User: A phenylalanine sits on a helix at this site in a Streptomyces DUF6083 domain-containing protein. How does the minibinder meet it?

Target: MTATLVRAEHGQPLPERAEAVPSPGAGKPMTCRYCLAPGRWHTTVGGAWIPMEPDPFPAYRVPARHRWRIAPDGTALPLGRAVPADTCRVSHFSVCPARPAPLESPELLARWRSHGGRG

Starting binder: NAFREIMRKIFSKLFKTLEILKPYMSLKELKEVKKILFDLKNILNKLLKNNKFSPEMESDIKFLSAFSQEMHDEYQEEIKKKEKAEKAQ

Computed backbone of the complex, before any changes:
């Protein structure tokens, strides 16, 4: 969440430059190679790549096994049922059209369909 | 691009096959597939670390590695279910 301000050579702050500085832990932008949806690359504790949907979801609308949180350093961690949270992140693999429709969750199903899923 | 379409078809079929076969596998077979997926993910990550690929190939390898981990985790959950069911007997 730390932003680094870029100063102009004349001492004036460049507000749009400060907004352009990525927050630590935001992950690298990516586009899904299968469905072309935008996402963010993160890594798990074990060092695996995981593509994340770019926006948070209301946690109560996401089944517990699909809930993730992003640590300040960008590491993706399972959130599960035990950690209270208002929002969570969701792996793109939970809503990619290359995967089965997530019928148990209207919220995930809507995103799956928005990425081109049929069903 | 034809290459991208071919790779997309292969990965989609692999994903579907692993999903379809999962409920038919024994505990032993699930553990074997889980290990293969873990090893594949590690091999692919090592290739990414040790080589310079075109941006398109790098992206495809990264996605395959990420998917191998995803399917490993799905197989681990199935193993947990079968182990729980066997304890309940």
């Amino acid at each position: 969440m730390t932003a680094t301000l870029v100063r102009a050579e004349h001492g004036q702050p460049l507000p749009e430059r400060a907004e352009a500085v990525p927050s630590p832990g935001a992950g690298k932008p990516m586009t899904c190679r299968y469905c072309l949806a935008p996402g963010r690359w993160h890594t798990t504790v074990g060092g695996a790549w995981i593509p994340m949907e770019p926006d948070p979801f209301p946690a109560y609308r996401v089944p517990a096994r699909h809930r993730w949180r992003i640590a300040p350093d960008g590491t993706a961690l399972p959130l599960g049922r035990a950690v209270p949270a208002d929002t969570c992140r969701v792996s793109h693999f939970s809503v990619c059209p290359a995967r089965p429709a997530p019928l148990e969750s209207p919220e995930l199903l809507a995103r799956w369909r928005s990425h081109g899923g049929r069903g | 691009n034809a290459f991208r379409e071919i790779m997309r078809k292969i990965f989609s079929k692999l994903f579907k096959t692993l999903e379809i076969l999962k409920p038919y596998m024994s505990l032993k077979e699930l553990k074997e597939v889980k290990k293969i997926l873990f090893d594949l993910k590690n091999i692919l990550n090592k290739l990414l670390k040790n080589n310079k690929f075109s941006p398109e190939m790098e992206s495809d390898i990264k996605f395959l590695s990420a998917f191998s981990q995803e399917m490993h985790d799905e197989y681990q959950e199935e193993i947990k279910k079968k182990e729980k069911a066997e304890k309940a007997q």

Expert: All structures and binding outcomes here are computed predictions, not measurements. That residue, target Phe93, meets Phe63, Ala66, Phe67 and Glu70 of the binder's third helix. The target also offers aromatic Tyr34, Trp41 and Trp49, while its Arg33 and Arg99 pair with acidic binder residues. The start is the current lead until a mutant beats it.

User: What do Lys41→Tyr, Phe63→Glu and Glu70→Leu do to the binder?

Expert: Together they are computed to be strongly unfavorable. Phe63 normally rests against target Cys32, Arg33, Tyr34, Trp41 and Phe93, Glu70 pairs with target Arg99, and Lys41 has no consistent partner. The mutant cannot be placed reliably, and no single substitution can be blamed.

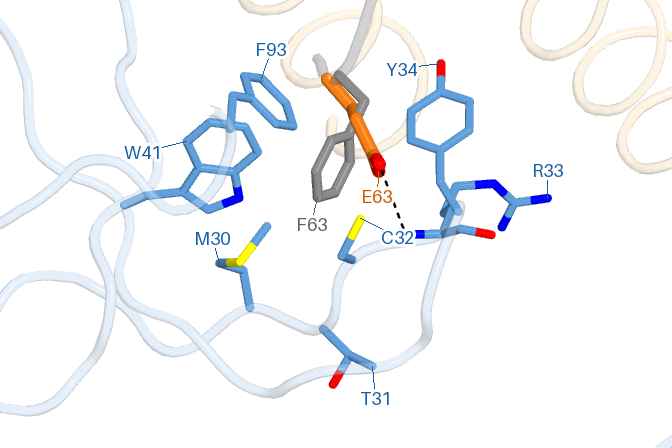
Phe63→Glu near target Tyr34, Trp41 and Phe93, with the old side chain gray, the new one orange and target residues blue. Dashes in these pictures mark polar contacts in a single prediction; some don't hold up in repeat predictions, and the text doesn't count them.

User: And Phe63→Lys with Glu74→Asp?

Expert: This pair is also computed to be highly unfavorable, with no dependable complex. Lysine probably suits the aromatic patch poorly, though shortening Glu74, another partner of target Arg99, could contribute.

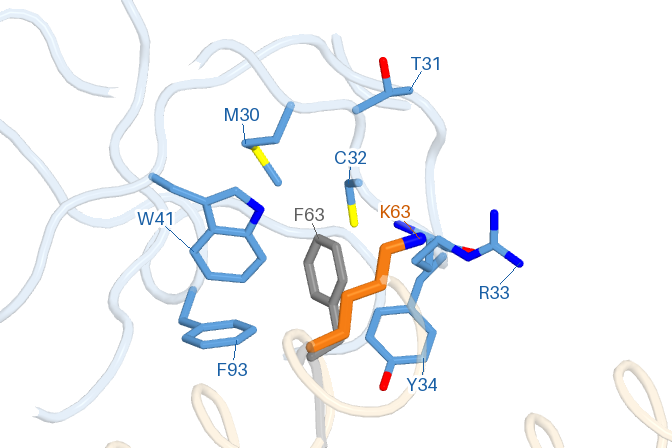
Phe63→Lys overlaid on the earlier pose, near target Arg33, Trp41 and Phe93.

User: What about Phe11→Leu, Glu19→Phe and Ala66→Tyr?

Expert: The mutant is computed to be very unfavorable. Leu11 gains target Tyr34, but Phe19 gives up a salt bridge to target Arg99. Where Ala66 fits against the target's Trp41 and Trp49, tyrosine meets its Ile50 and Pro51 instead, suggesting too little room for a ring.

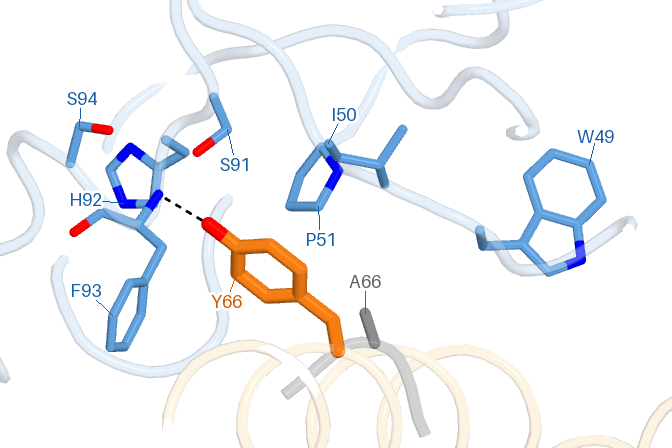
Ala66→Tyr among target Trp49, Ile50, Pro51 and Phe93.

User: How do Arg8→Trp, Phe15→Asp and Phe63→Asp fare?

Expert: They are computed to be unfavorable by a wide margin, leaving the binder's placement uncertain. Arg8 only grazes target Arg33 and Phe15 has no lasting target contact, so losing Phe63 is a plausible cause, though not an isolated one.

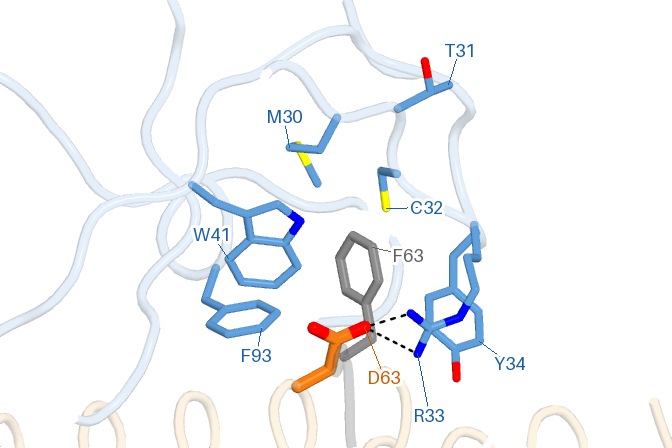
Phe63→Asp beside target Cys32, Tyr34 and Trp41.

User: What does Glu19→His do alone?

Expert: It is computed to be about neutral and is not kept. Histidine stays against target Pro100 but loses the salt bridge to target Arg99, so that bridge seems dispensable.

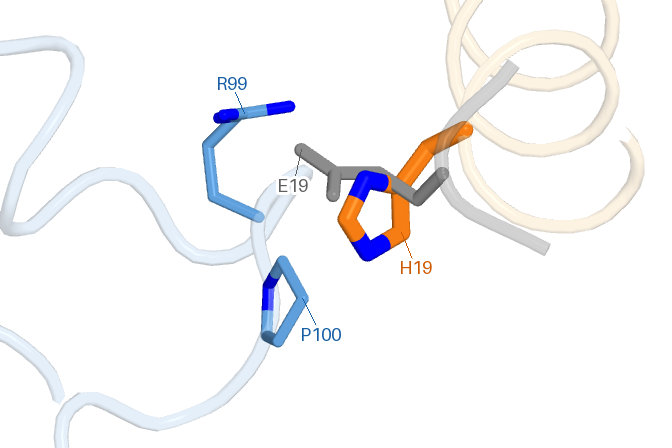
Glu19→His with target Arg99 and Pro100.

User: And Phe63→Asn alone?

Expert: That substitution is computed to be severely unfavorable, and no trustworthy arrangement emerges. This isolates position 63: a small polar amide apparently cannot replace the ring's broad contact with the target's aromatics.

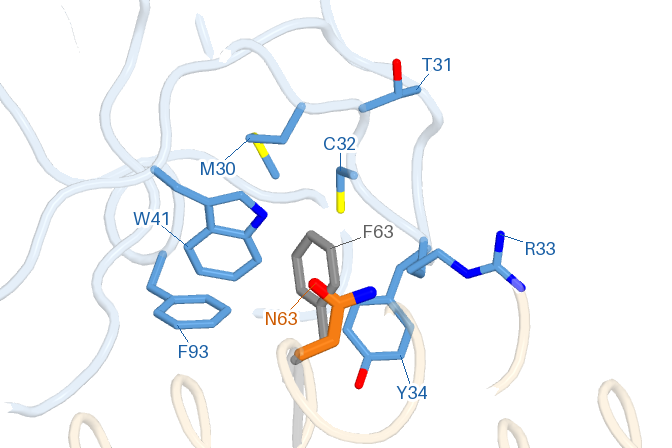
Phe63→Asn superimposed on the earlier pose, by target Tyr34, Trp41 and Phe93.

User: What happens with Phe63→Met and Ala66→Ile?

Expert: The combination is computed to be strongly unfavorable, with no reliable new contacts to read. Both residues stay hydrophobic, so shape may be the problem: a flexible chain replaces the ring, and a branched one may crowd the target's tryptophans.

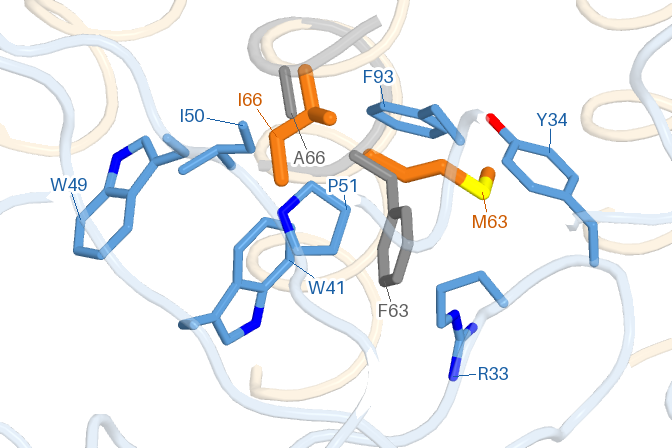
Phe63→Met and Ala66→Ile laid over the earlier pose, near target Trp41, Trp49 and Phe93.

User: How about Glu70→Asp?

Expert: The effect is computed to be essentially neutral, so Glu70 stays. Aspartate still touches target Phe93 and pairs with target Arg99. Binder Glu74 loses its own bridge to that arginine at no evident cost.

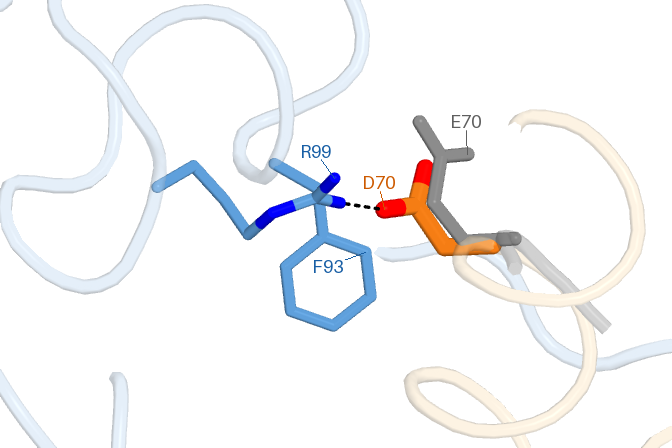
Glu70→Asp beside target Phe93 and Arg99.

User: And Phe63→Val?

Expert: Valine is computed to be very unfavorable, and the binder finds no clear position. Being nonpolar is evidently insufficient here; valine is probably too short to span the patch that phenylalanine covers.

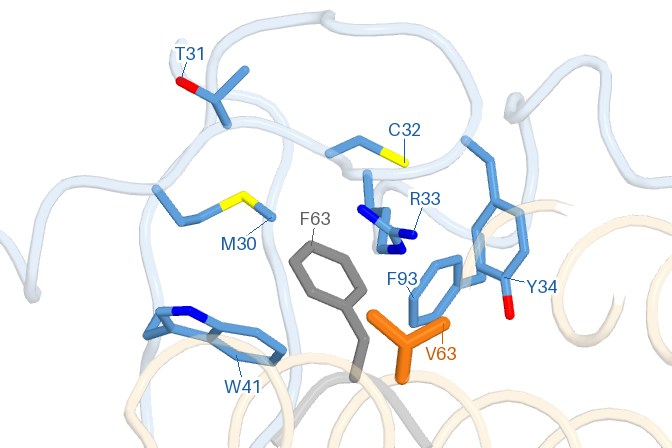
Phe63→Val near target Cys32, Tyr34, Trp41 and Phe93.

User: What does Glu70→Phe do?

Expert: It is computed to be favorable, and this mutant becomes the current lead. Position 70 trades its salt bridge for a ring lying against target Phe93, Ser94 and Arg99. Further along, binder Glu74 pairs with target Arg65, which binder Glu77 also touches. Covering this surface appears to be worth more than the lost charge pair.

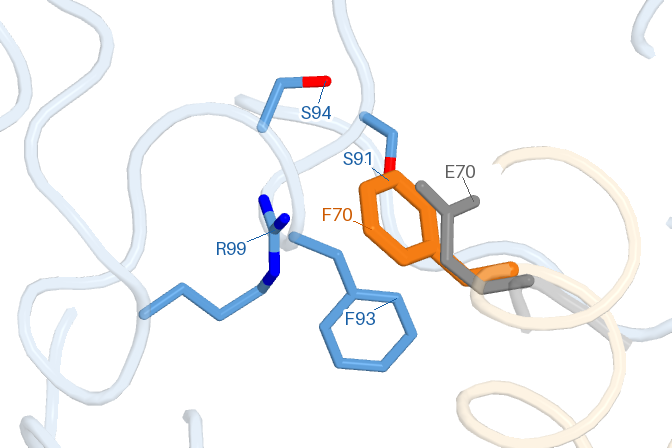
Glu70→Phe with target Phe93, Ser94 and Arg99.

User: From there, what about Phe63→Met with Phe70→Asp?

Expert: Against the current lead, this is computed to be unfavorable. Met63 keeps much of the patch but misses target Met30 and Arg33. Asp70 regains the bridge to target Arg99 while losing target Ser94. Removing either ring could account for the decline.

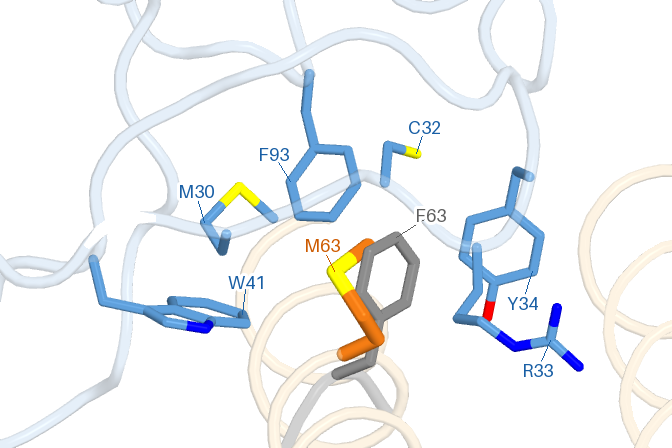
Phe63→Met among target Met30, Arg33, Trp41 and Phe93.

User: And Arg8→Thr, Glu19→Arg and Phe63→Tyr?

Expert: These are computed to be unfavorable too. Tyr63 loses target Met30, Arg33 and Trp41, perhaps because its hydroxyl displaces the ring. Arg19 brings a positive charge near target Arg99, and position 8 shifts from target Tyr34 to Arg33, so the cause may be shared.

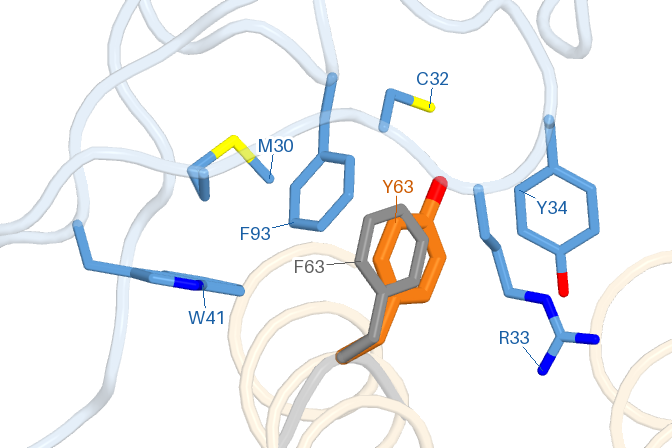
Phe63→Tyr beside target Cys32, Tyr34, Trp41 and Phe93.

User: How do Glu19→Asp and Phe70→Ile compare?

Expert: The pair is computed to be sharply unfavorable. Ile70 retains only target Phe93, Asp19 no longer bridges to target Arg99, and the binder lets go of target Arg65. A branched side chain seems a poor substitute for the flat ring.

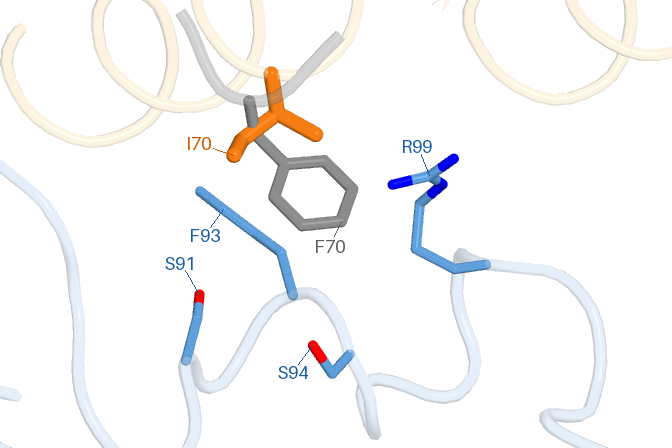
Phe70→Ile near target Phe93, Ser94 and Arg99.

User: What of Ser59→Leu, Lys62→Tyr and Phe63→Arg?

Expert: This mutant is computed to be highly unfavorable, with its docking unresolved. In the current lead, Ser59 merely brushes target Arg33, while Lys62 lies along target Trp41 and Trp49. Disturbing that contact may add to the cost of putting a charge at 63.

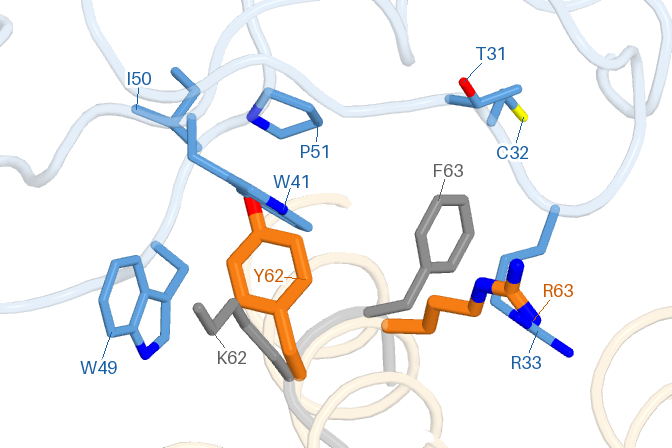
Phe63→Arg and Lys62→Tyr overlaid on the earlier pose, by target Arg33, Trp41 and Trp49.

User: And Asp60→Trp with Phe70→Ile?

Expert: They are computed to be strongly unfavorable. Trp60 touches target Arg33 but cannot form aspartate's salt bridge, and Ile70 again reaches only target Phe93. Binder Phe63 also loses target Met30 and Trp41, suggesting that the disturbance spreads along the helix.

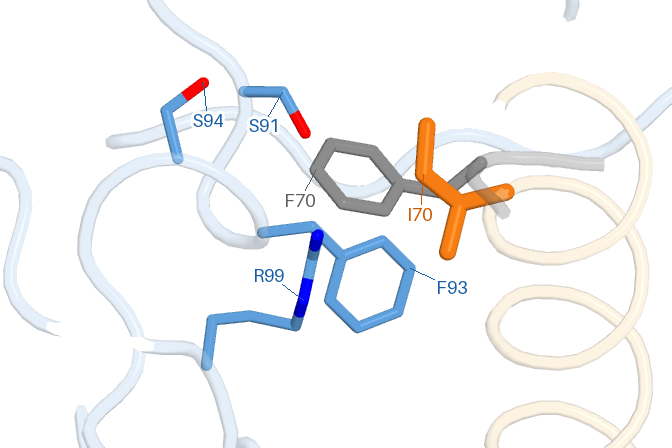
Phe70→Ile with target Ser91, Phe93, Ser94 and Arg99.

User: What comes of Lys62→Arg, Phe63→Trp and Ala66→Ile?

Expert: The set is computed to be very unfavorable and yields no credible complex. All the original residues contact target Trp41 and every replacement is larger, so overcrowding is a reasonable guess.

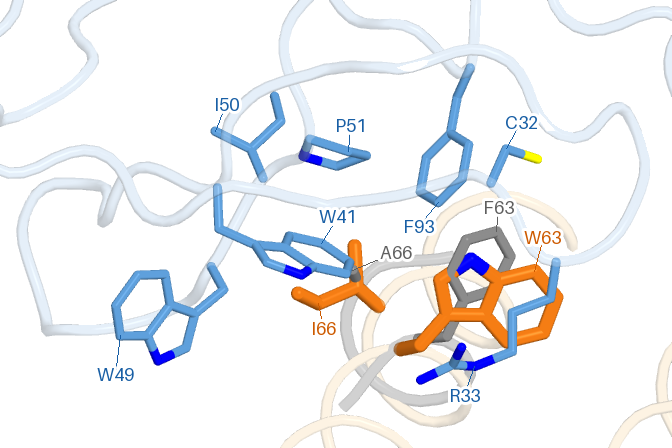
Phe63→Trp and Ala66→Ile near target Trp41, Trp49 and Phe93.

User: How about Asn45→Leu and Phe67→Ile?

Expert: This pair is computed to be favorable, and both enter the current lead. Leu45, on the second helix, skims target Gly47 and Trp49 as asparagine does, and now Ala48 too. Ile67 keeps target Phe93 but loses Arg99, while binder Arg8 settles against target Arg33 despite their like charges. These contacts do not clearly explain the gain.

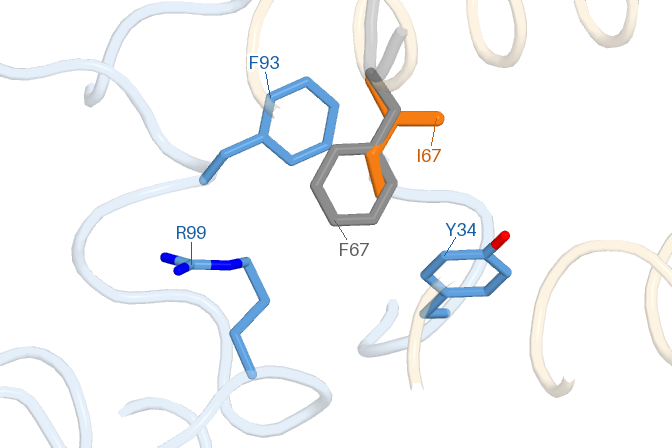
Phe67→Ile beside target Tyr34, Phe93 and Arg99.

User: What does Asp60→Gly do?

Expert: Glycine is computed to be unfavorable, so Asp60 stays. Its salt bridge to target Arg33 disappears, and although binder Glu56 and Ser59 engage that arginine instead, they apparently fail to compensate. Glycine may also loosen the helix.

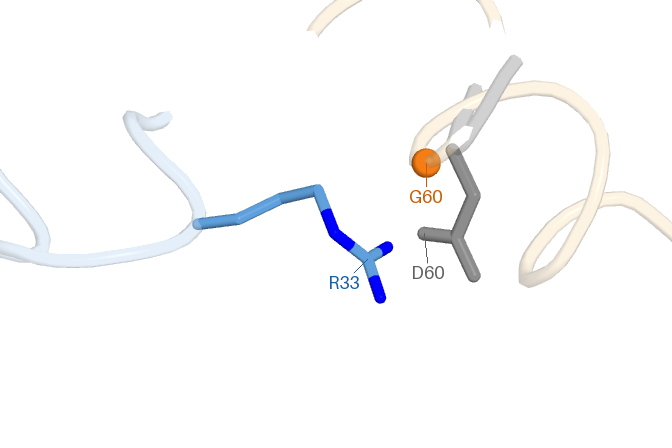
Asp60→Gly with target Arg33.

User: And Leu64→Asn, Ile67→Phe and Glu77→Tyr?

Expert: Together they are computed to be favorable and are carried forward. Asn64 lightly touches target Tyr34, where leucine has no regular contact. The restored Phe67 extends beyond the target's Phe93 to its Tyr34 and Arg99, and Tyr77 rests on target Arg65 as glutamate does. Wider aromatic contact may help, but the contributions cannot be separated.

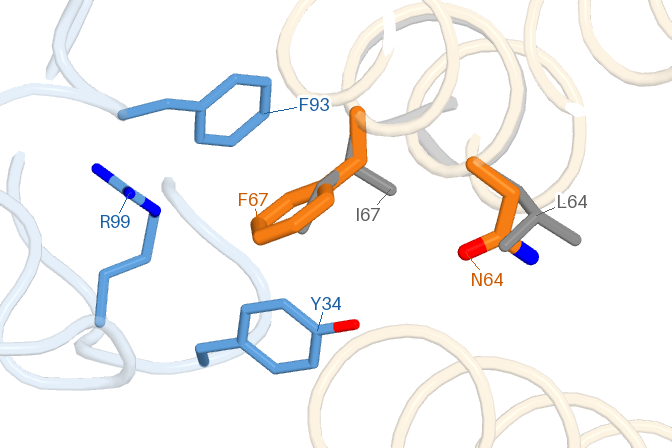
Ile67→Phe and Leu64→Asn near target Tyr34, Phe93 and Arg99.

User: Which design ranks highest overall?

Expert: That mutant does: NAFREIMRKIFSKLFKTLEILKPYMSLKELKEVKKILFDLKNILLKLLKNNKFSPEMESDIKFNSAFSQFMHDEYQYEIKKKEKAEKAQ

It differs from the start by Asn45→Leu, Leu64→Asn, Glu70→Phe and Glu77→Tyr. It is computed to be far more favorable, with a confidently predicted interface.

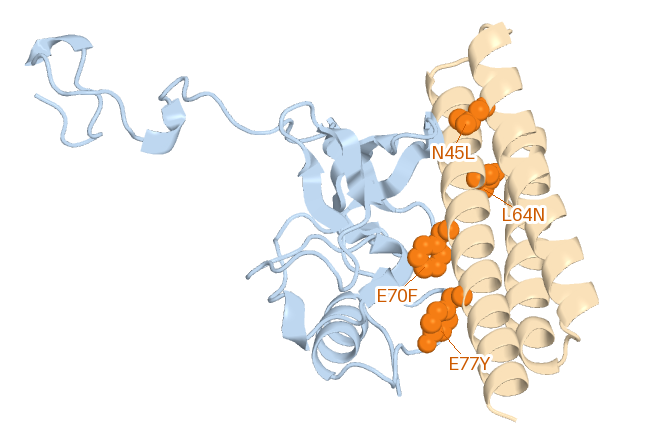
The whole final complex, with the target pale blue, the binder pale orange and side chains that differ from the start as orange spheres.

User: So what does this target want from a binder?

Expert: The predictions favor a helix presenting phenylalanines around target Phe93. Binder Phe63 appears to be the anchor, also covering target Met30, Cys32, Arg33, Tyr34 and Trp41. Every mutant replacing it falls behind, though only asparagine and valine are tested alone. Binder Phe70, against target Ser91, Phe93, Ser94 and Arg99, gives the one gain traceable to a single substitution. Position 67 accepts isoleucine or phenylalanine, with the ring reaching further.

Around that core, they favor a small Ala66 and the long Lys62 beside the target's tryptophans, although these are only varied in combination, and an acidic Asp60 facing target Arg33. Binder Glu74 and Tyr77 extend the interface to target Arg65, while Glu19's salt bridge looks optional.

They argue against charged, polar or small residues at 63, extra bulk at 66, exchanging the ring at 70 for isoleucine or an acid, and removing the acid at 60.